Client: The target is Multifunctional methyltransferase subunit TRM112-like protein, from Protostomia.

Target sequence: MKLLSHNMLTSNMIKGVKDGYPLGLIVKNFKSNELDYDESLIKKLIPKLCWKTFISASKCIKPETGLPEELPKDYENNESFLKMAYKYLINVEIVDGEMKCPQTGHVFPIENGIPNMLINKDKE

Starting antibody Fv: VH: QVHLEESGGGLVKPGGSLRLSCVASGFTIGGYFMSWIRQAPGKGLEWLSYIFPNPASTSNADSMKGRFTISRDNARSSLYLQVHSLRVEDTAVYYCARDNMGGGEFYLIFDHWGQGTLVTVSS VL: QSALTQPPSASGTPGQRVTISCSGSSSNIGYDSFHWYQQLPGTAPKLLIYSNNNRPSGVPDRFSGSRSGTSASLAISGLRSEDEADYYCAAGTYLLLETVFGTGTKVTVL

This is the structural model for those sequences.
Amino acid sequence: MKLLSHNMLTSNMIKGVKDGYPLGLIVKNFKSNELDYDESLIKKLIPKLCWKTFISASKCIKPETGLPEELPKDYENNESFLKMAYKYLINVEIVDGEMKCPQTGHVFPIENGIPNMLINKDKE
Amino acid sequence: QVHLEESGGGLVKPGGSLRLSCVASGFTIGGYFMSWIRQAPGKGLEWLSYIFPNPASTSNADSMKGRFTISRDNARSSLYLQVHSLRVEDTAVYYCARDNMGGGEFYLIFDHWGQGTLVTVSS
Amino acid sequence: QSALTQPPSASGTPGQRVTISCSGSSSNIGYDSFHWYQQLPGTAPKLLIYSNNNRPSGVPDRFSGSRSGTSASLAISGLRSEDEADYYCAAGTYLLLETVFGTGTKVTVL
């Protein structure tokens, strides 16, 4: 699972959950993929992110990423920043872990890089 | 039962604006990716825009940038498409669709569609 | 954004097998998976095949999908008159947060 996925997902499908964002994140295992840097891709993705959520999630992988807490105003001209953002957003992949509903504590497992967002209807 | 119903279509002059609505029932829309897709008469399907479960984030097709704005109201179980600067080429049936969030797959899968609302742009 | 390429039409007699190709272009990211939609005359599209080869509940097993690289194929075995429809492939690029449809194929039952 990429941190892009964590940035977009909510637990609002759970009955009674109103504010299911951001999901809690526990990283048990991760890998770094060797995708070539794509400047046009990262420039398109950054404006779509909740930056605060992405930074908070990246600290679950590495406490000191070198990424700033706030999105810099002139980030589009900063190649070092764009490359670091690309590394954590695209190249890092969570292999095993968990996401948690911030309201109910419901756990969505991440197994073999795939988050399971299904809710068991038979137990509701 | 999952159901989607579009409304707000009609006859509009070029340069006009419309607000299309989609009312959802049988599921909680706030947890789903939702999209607008259109189909011009006798033509194929064209994806226009989607909105994330996180309402602060949206994605538009490049050709629609600046003319179409997607939004949602989770309390009203509704999805909206605001269309500005309408052109004759925008004449189409407009569908809302739900993205499937099953099985840990996030492959923009439109598992439920509304019946569509017709927008006709003519002088 | 480039549409996926499909043949404009395909035809068969009842009981025959019809296949529909769907060709994408190569890119750095590629396509995540391929999906297929059936559109009966005068109706909204319906999900037919998802994630290359999976059938939703209620779709007969005579519909099957496959993928090879940037291309996909839909097969309809045991063709029936009710299969006369337009068929669209679709593919997403999750990392671009975009979806593209195929050009569509009209299936005619002779």

Consultant: Every structure and binding effect here is a prediction from computer models, not a measurement.

Client: Numbering each chain sequentially, what happens with heavy G102F, G103F and D111H?

Consultant: Predicted binding is improved, and this variant becomes the current lead. In CDR-H3, heavy Gly102 only grazes target Leu118, and heavy Gly103 grazes target Ile114, Pro115 and Leu118. Afterward, heavy Phe102 brushes target Pro115 and Met117, while heavy Phe103 has no lasting contact, nor does either residue at heavy 111. Elsewhere, heavy Tyr32 settles against target Met13. The benefit may be indirect, perhaps from stiffening a glycine-rich loop, and no single replacement can take the credit.

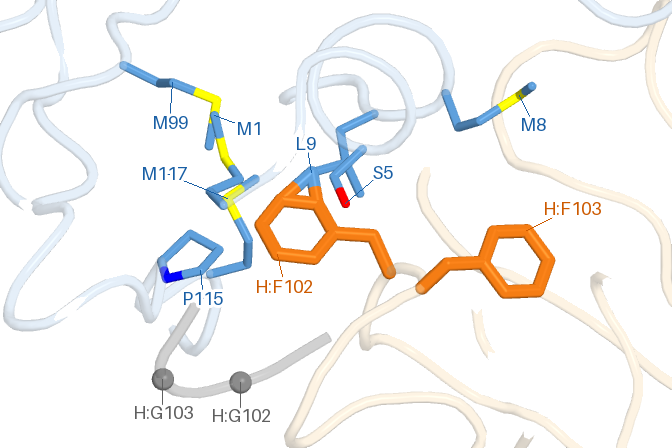
Heavy G102F and G103F, with old side chains gray, new ones orange, and target Met1, Ser5, Met8, Leu9, Met99, Pro115 and Met117 blue. Only one of the repeated predictions is pictured each time, with dashes for its possible hydrogen bonds; the description keeps to bonds found in a majority of the models.

Client: What about heavy N100D?

Consultant: Predicted binding is essentially unchanged, so the current lead stays. Neither asparagine nor aspartate engages the target from this CDR-H3 position. Heavy Phe33 gains packing against target Met8 while light Tyr94 loses it against target Lys2, possibly an even trade.

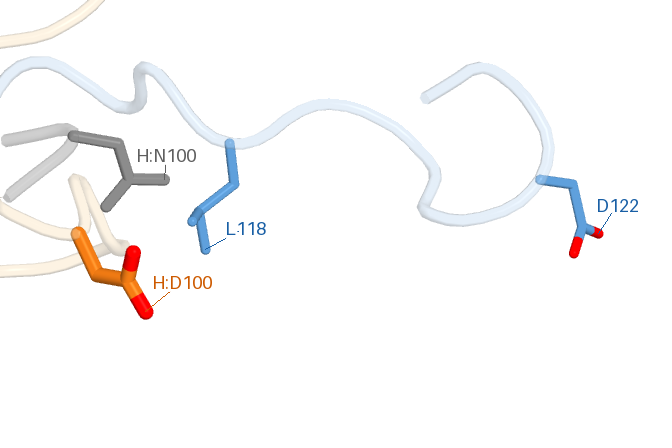
Heavy N100D, with target Leu118 and Asp122.

Client: And heavy Y107H?

Consultant: It ranks about level and is not kept. Neither ring holds a contact with the target from this part of CDR-H3, which probably explains the tolerance.

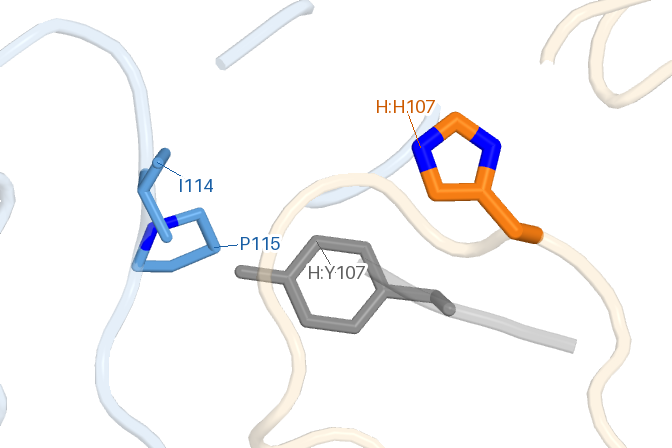
Heavy Y107H, with target Ile114 and Pro115.

Client: How do heavy F106Y and Y107F fare with light N28D?

Consultant: Predicted affinity is about the same, and the current lead stands. The CDR-H3 replacements add and remove a hydroxyl, and the CDR-L1 replacement adds a charge, but none of these residues steadily meets the target before or after.

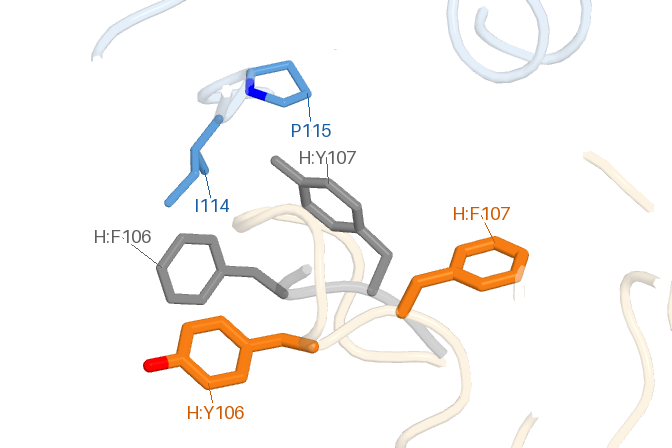
Heavy F106Y and Y107F, with target Ile114 and Pro115.

Client: What comes of heavy Y32E with light Y94N?

Consultant: Predicted binding is sharply reduced, so both are dropped. In the current lead, heavy Tyr32 in CDR-H1 rests on target Met13 and hydrogen-bonds to target Asp122. Light Tyr94 in CDR-L3 lies against target Lys2 and Leu4 and hydrogen-bonds to target Ser5, including its backbone. The variant cannot be placed reliably on the target, so its contacts are unknown. Smaller polar side chains probably cannot replace that aromatic packing, though either replacement could be mainly responsible.

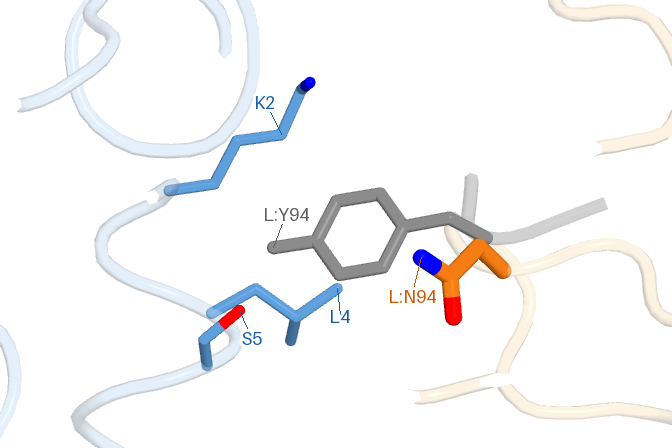
Light Y94N, with target Lys2, Leu4 and Ser5.

Client: What does heavy P53L do?

Consultant: The variant ranks lower, and proline stays. Both residues pack against target Thr10 from CDR-H2. With leucine, light Glu98 gains a salt bridge to target Lys48, but heavy Tyr32 loses its packing with target Met13. Proline's rigid ring may hold the loop in a shape that helps nearby residues fit.

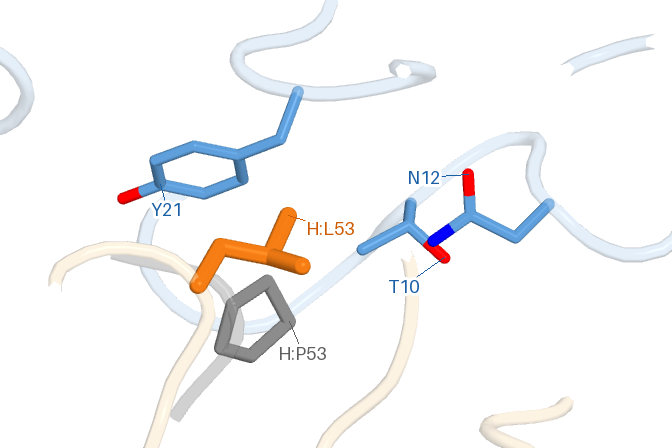
Heavy P53L, with target Thr10, Asn12 and Tyr21.

Client: And heavy P53L together with heavy Y32I?

Consultant: Predicted affinity is lower, so neither carries forward. Heavy Leu53 reaches target Leu9 as well as Thr10, but heavy Ile32 keeps neither the tyrosine's packing with target Met13 nor its hydrogen bond to target Asp122. Light Tyr94 also comes away from target Lys2. Isoleucine lacks tyrosine's reach and hydroxyl, yet its own cost is unclear, since heavy P53L alone already ranks lower.

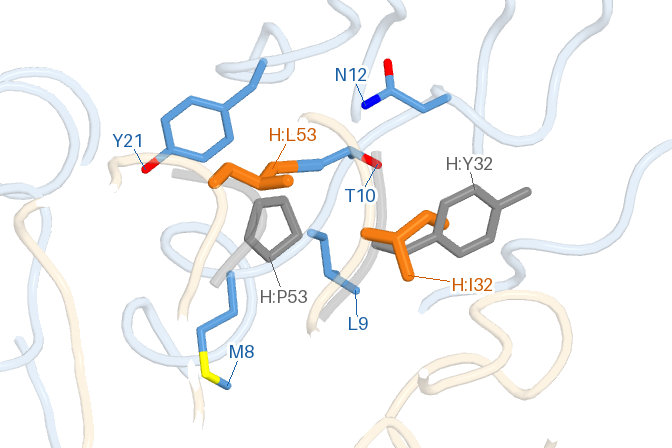
Heavy P53L and Y32I, with target Met8, Leu9, Thr10, Asn12 and Tyr21.

Client: How does light T93L compare?

Consultant: It ranks higher and becomes the current lead. Neither threonine nor leucine has a stable target contact here, but light Glu98, also in CDR-L3, forms a salt bridge with target Lys48. Leucine may settle the loop in a way that favors this pairing. The same bridge appears with heavy P53L, however, so it does not guarantee a gain.

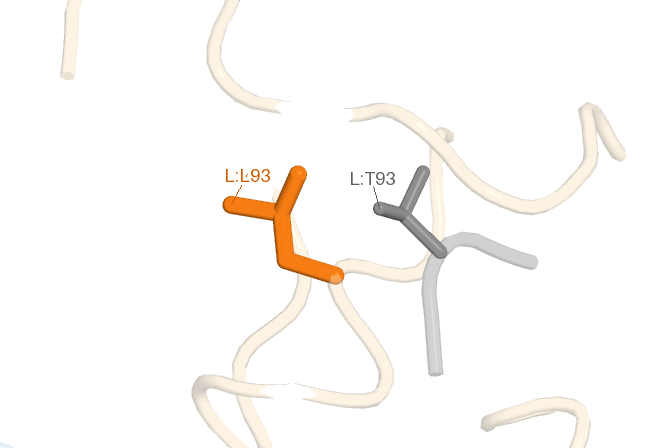
Light T93L, with no target residue near enough to draw.

Client: What is the effect of heavy N54D?

Consultant: Predicted affinity is much lower, and asparagine is retained. Heavy Asn54 in CDR-H2 hydrogen-bonds to the backbone of target Asn7, pairs backbone to backbone with target Met8, and packs against target Met8 and Tyr21. Heavy Asp54 merely skims target Tyr21. The binder shifts, breaking hydrogen bonds from heavy Ser57 and Ser59 to target Lys48, and from heavy Gly104 to target Pro115. Aspartate has a similar shape but trades a hydrogen-bond donor for a negative charge, which probably suits this snug site poorly.

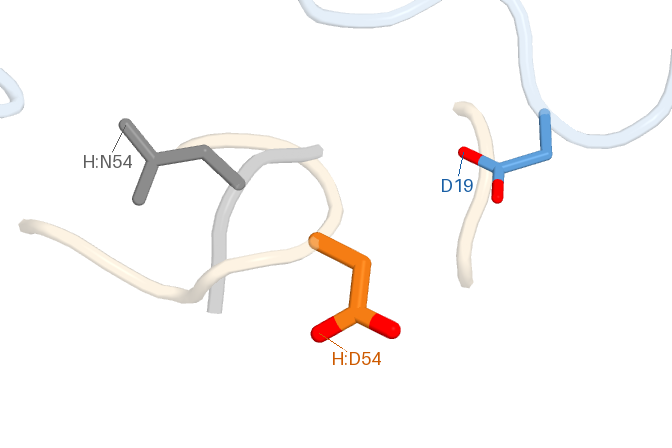
Heavy N54D, with target Asp19.

Client: What about light G30D?

Consultant: Predicted binding is reduced, so glycine stays. This CDR-L1 position makes no consistent target contact with either residue. Heavy Gly104 loses its backbone hydrogen bond to target Pro115, but the contacts do not explain how.

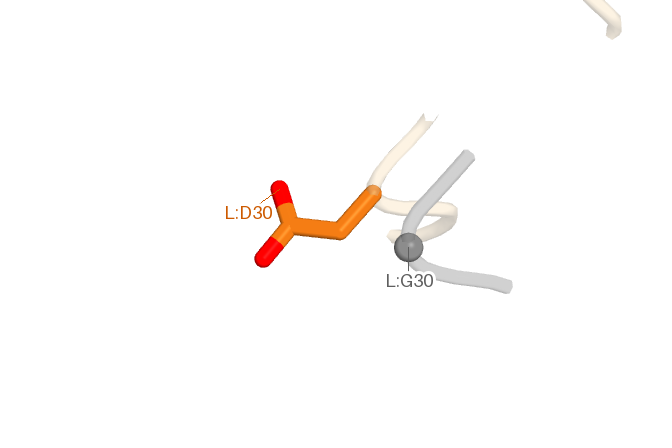
Light G30D, with no target residue near enough to draw.

Client: Suppose heavy F106Y is paired with light Y31E?

Consultant: Predicted affinity is higher, and both join the current lead. In CDR-L1, light Glu31 just reaches target Leu35, where the tyrosine has no lasting contact. Heavy 106 has none with either ring. Elsewhere, heavy Phe102 gains a hydrogen bond between its backbone and that of target Met117, while light Tyr94 loses its packing with target Leu4. Better seating of CDR-H3 may be the reason, but neither replacement is tested alone.

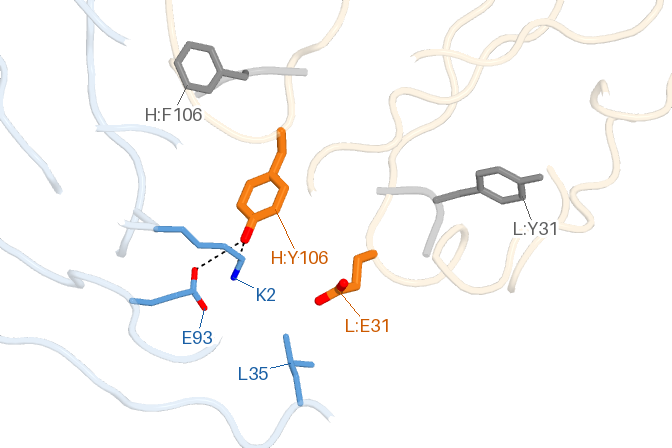
Light Y31E and heavy F106Y, with target Lys2, Leu35 and Glu93.

Client: How do heavy S59T, F102E and F103Y turn out?

Consultant: That variant ranks far lower and is set aside. In CDR-H2, heavy Thr59 keeps serine's hydrogen bond and packing with target Lys48. Heavy Phe102 by now lies against target Leu118 and Asp122 besides bonding to target Met117, and glutamate loses all of this. Heavy Phe103 covers target Ile114, Asn116 and Leu118, whereas tyrosine misses that leucine.

Heavy Gly104 also loses its bond to target Pro115, heavy Pro55 leaves target Tyr21, and light Leu97 leaves target Met8. A carboxylate plausibly fits badly beside a leucine and an aspartate, though the replacements' effects cannot be separated.

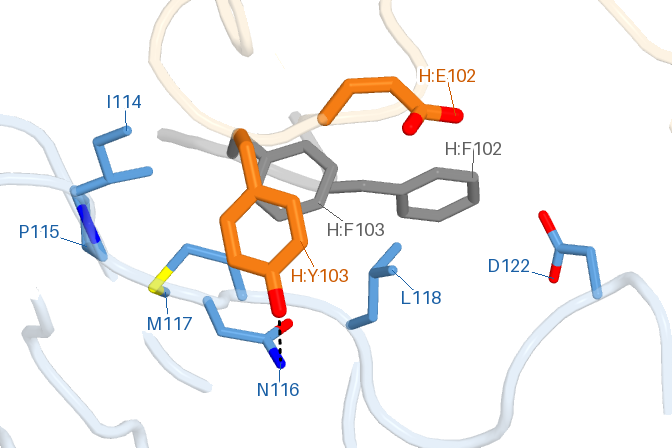
Heavy F102E and F103Y, with target Ile114, Pro115, Asn116, Met117, Leu118 and Asp122.

Client: What does light N28D do by itself?

Consultant: It leaves predicted binding about unchanged and is not adopted. Light Asn28 has no steady partner, while the aspartate sits near target Asp38. Any repulsion between these like charges seems too weak to matter.

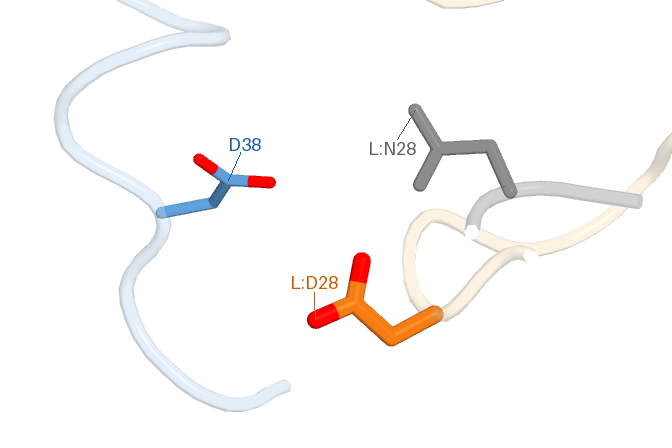
Light N28D, with target Asp38.

Client: And heavy Y106F with light S33Y?

Consultant: The pair ranks lower, so the current lead holds. Unlike the tyrosine, heavy Phe106 packs against target Ser5 and Met8, but light Leu97 loses its own contact with that methionine. Light 33, in CDR-L1, engages the target with neither side chain. Competition for target Met8 or added bulk in CDR-L1 could be responsible.

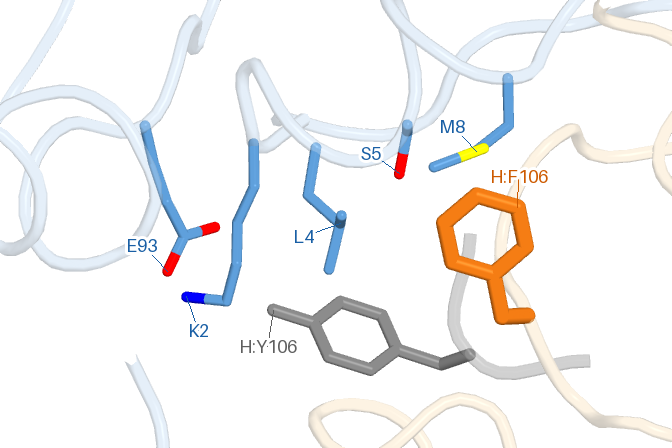
Heavy Y106F, with target Lys2, Leu4, Ser5, Met8 and Glu93.

Client: Which design is best overall?

Consultant: The current lead, carrying heavy G102F, G103F, F106Y and D111H with light Y31E and T93L. It ranks far higher than the start, and its interface is predicted with confidence.

Its sequence: VH: QVHLEESGGGLVKPGGSLRLSCVASGFTIGGYFMSWIRQAPGKGLEWLSYIFPNPASTSNADSMKGRFTISRDNARSSLYLQVHSLRVEDTAVYYCARDNMFFGEYYLIFHHWGQGTLVTVSS VL: QSALTQPPSASGTPGQRVTISCSGSSSNIGEDSFHWYQQLPGTAPKLLIYSNNNRPSGVPDRFSGSRSGTSASLAISGLRSEDEADYYCAAGLYLLLETVFGTGTKVTVL

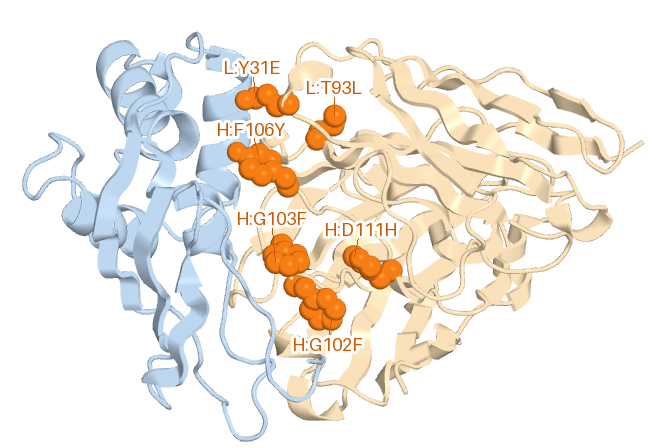
The whole final complex, with the target pale blue, the binder pale orange and side chains that differ from the start as orange spheres.

Client: What does this target want from a binder?

Consultant: The predictions favor heavy-chain aromatics against its methionines: heavy Tyr32 on target Met13, and heavy Phe33 and Phe52 on target Met8. In CDR-H2 they favor rigid heavy Pro53 against target Thr10 and the neutral amide of heavy Asn54 by target Asn7, Met8 and Tyr21. Along target Ile114 to Leu118, the preferred design has hydrophobic rings at heavy 102 and 103, with backbone hydrogen bonds from heavy Phe102 and Gly104.

Light Leu95, Leu96 and Leu97 supply nonpolar cover for target Leu4, Leu41, Leu45 and Ile90. Target Lys48 takes hydrogen bonds from heavy Ser57 and Ser59 and a salt bridge from light Glu98. Positions without direct contact can matter too, as light Leu93 shows.

The predictions disfavor aspartate at heavy 54 or light 30, leucine at heavy 53, and the combinations that remove the ring at heavy 32 or 102 or pair heavy Phe106 with light Tyr33. A new contact is not enough on its own: several variants gain one and still rank lower.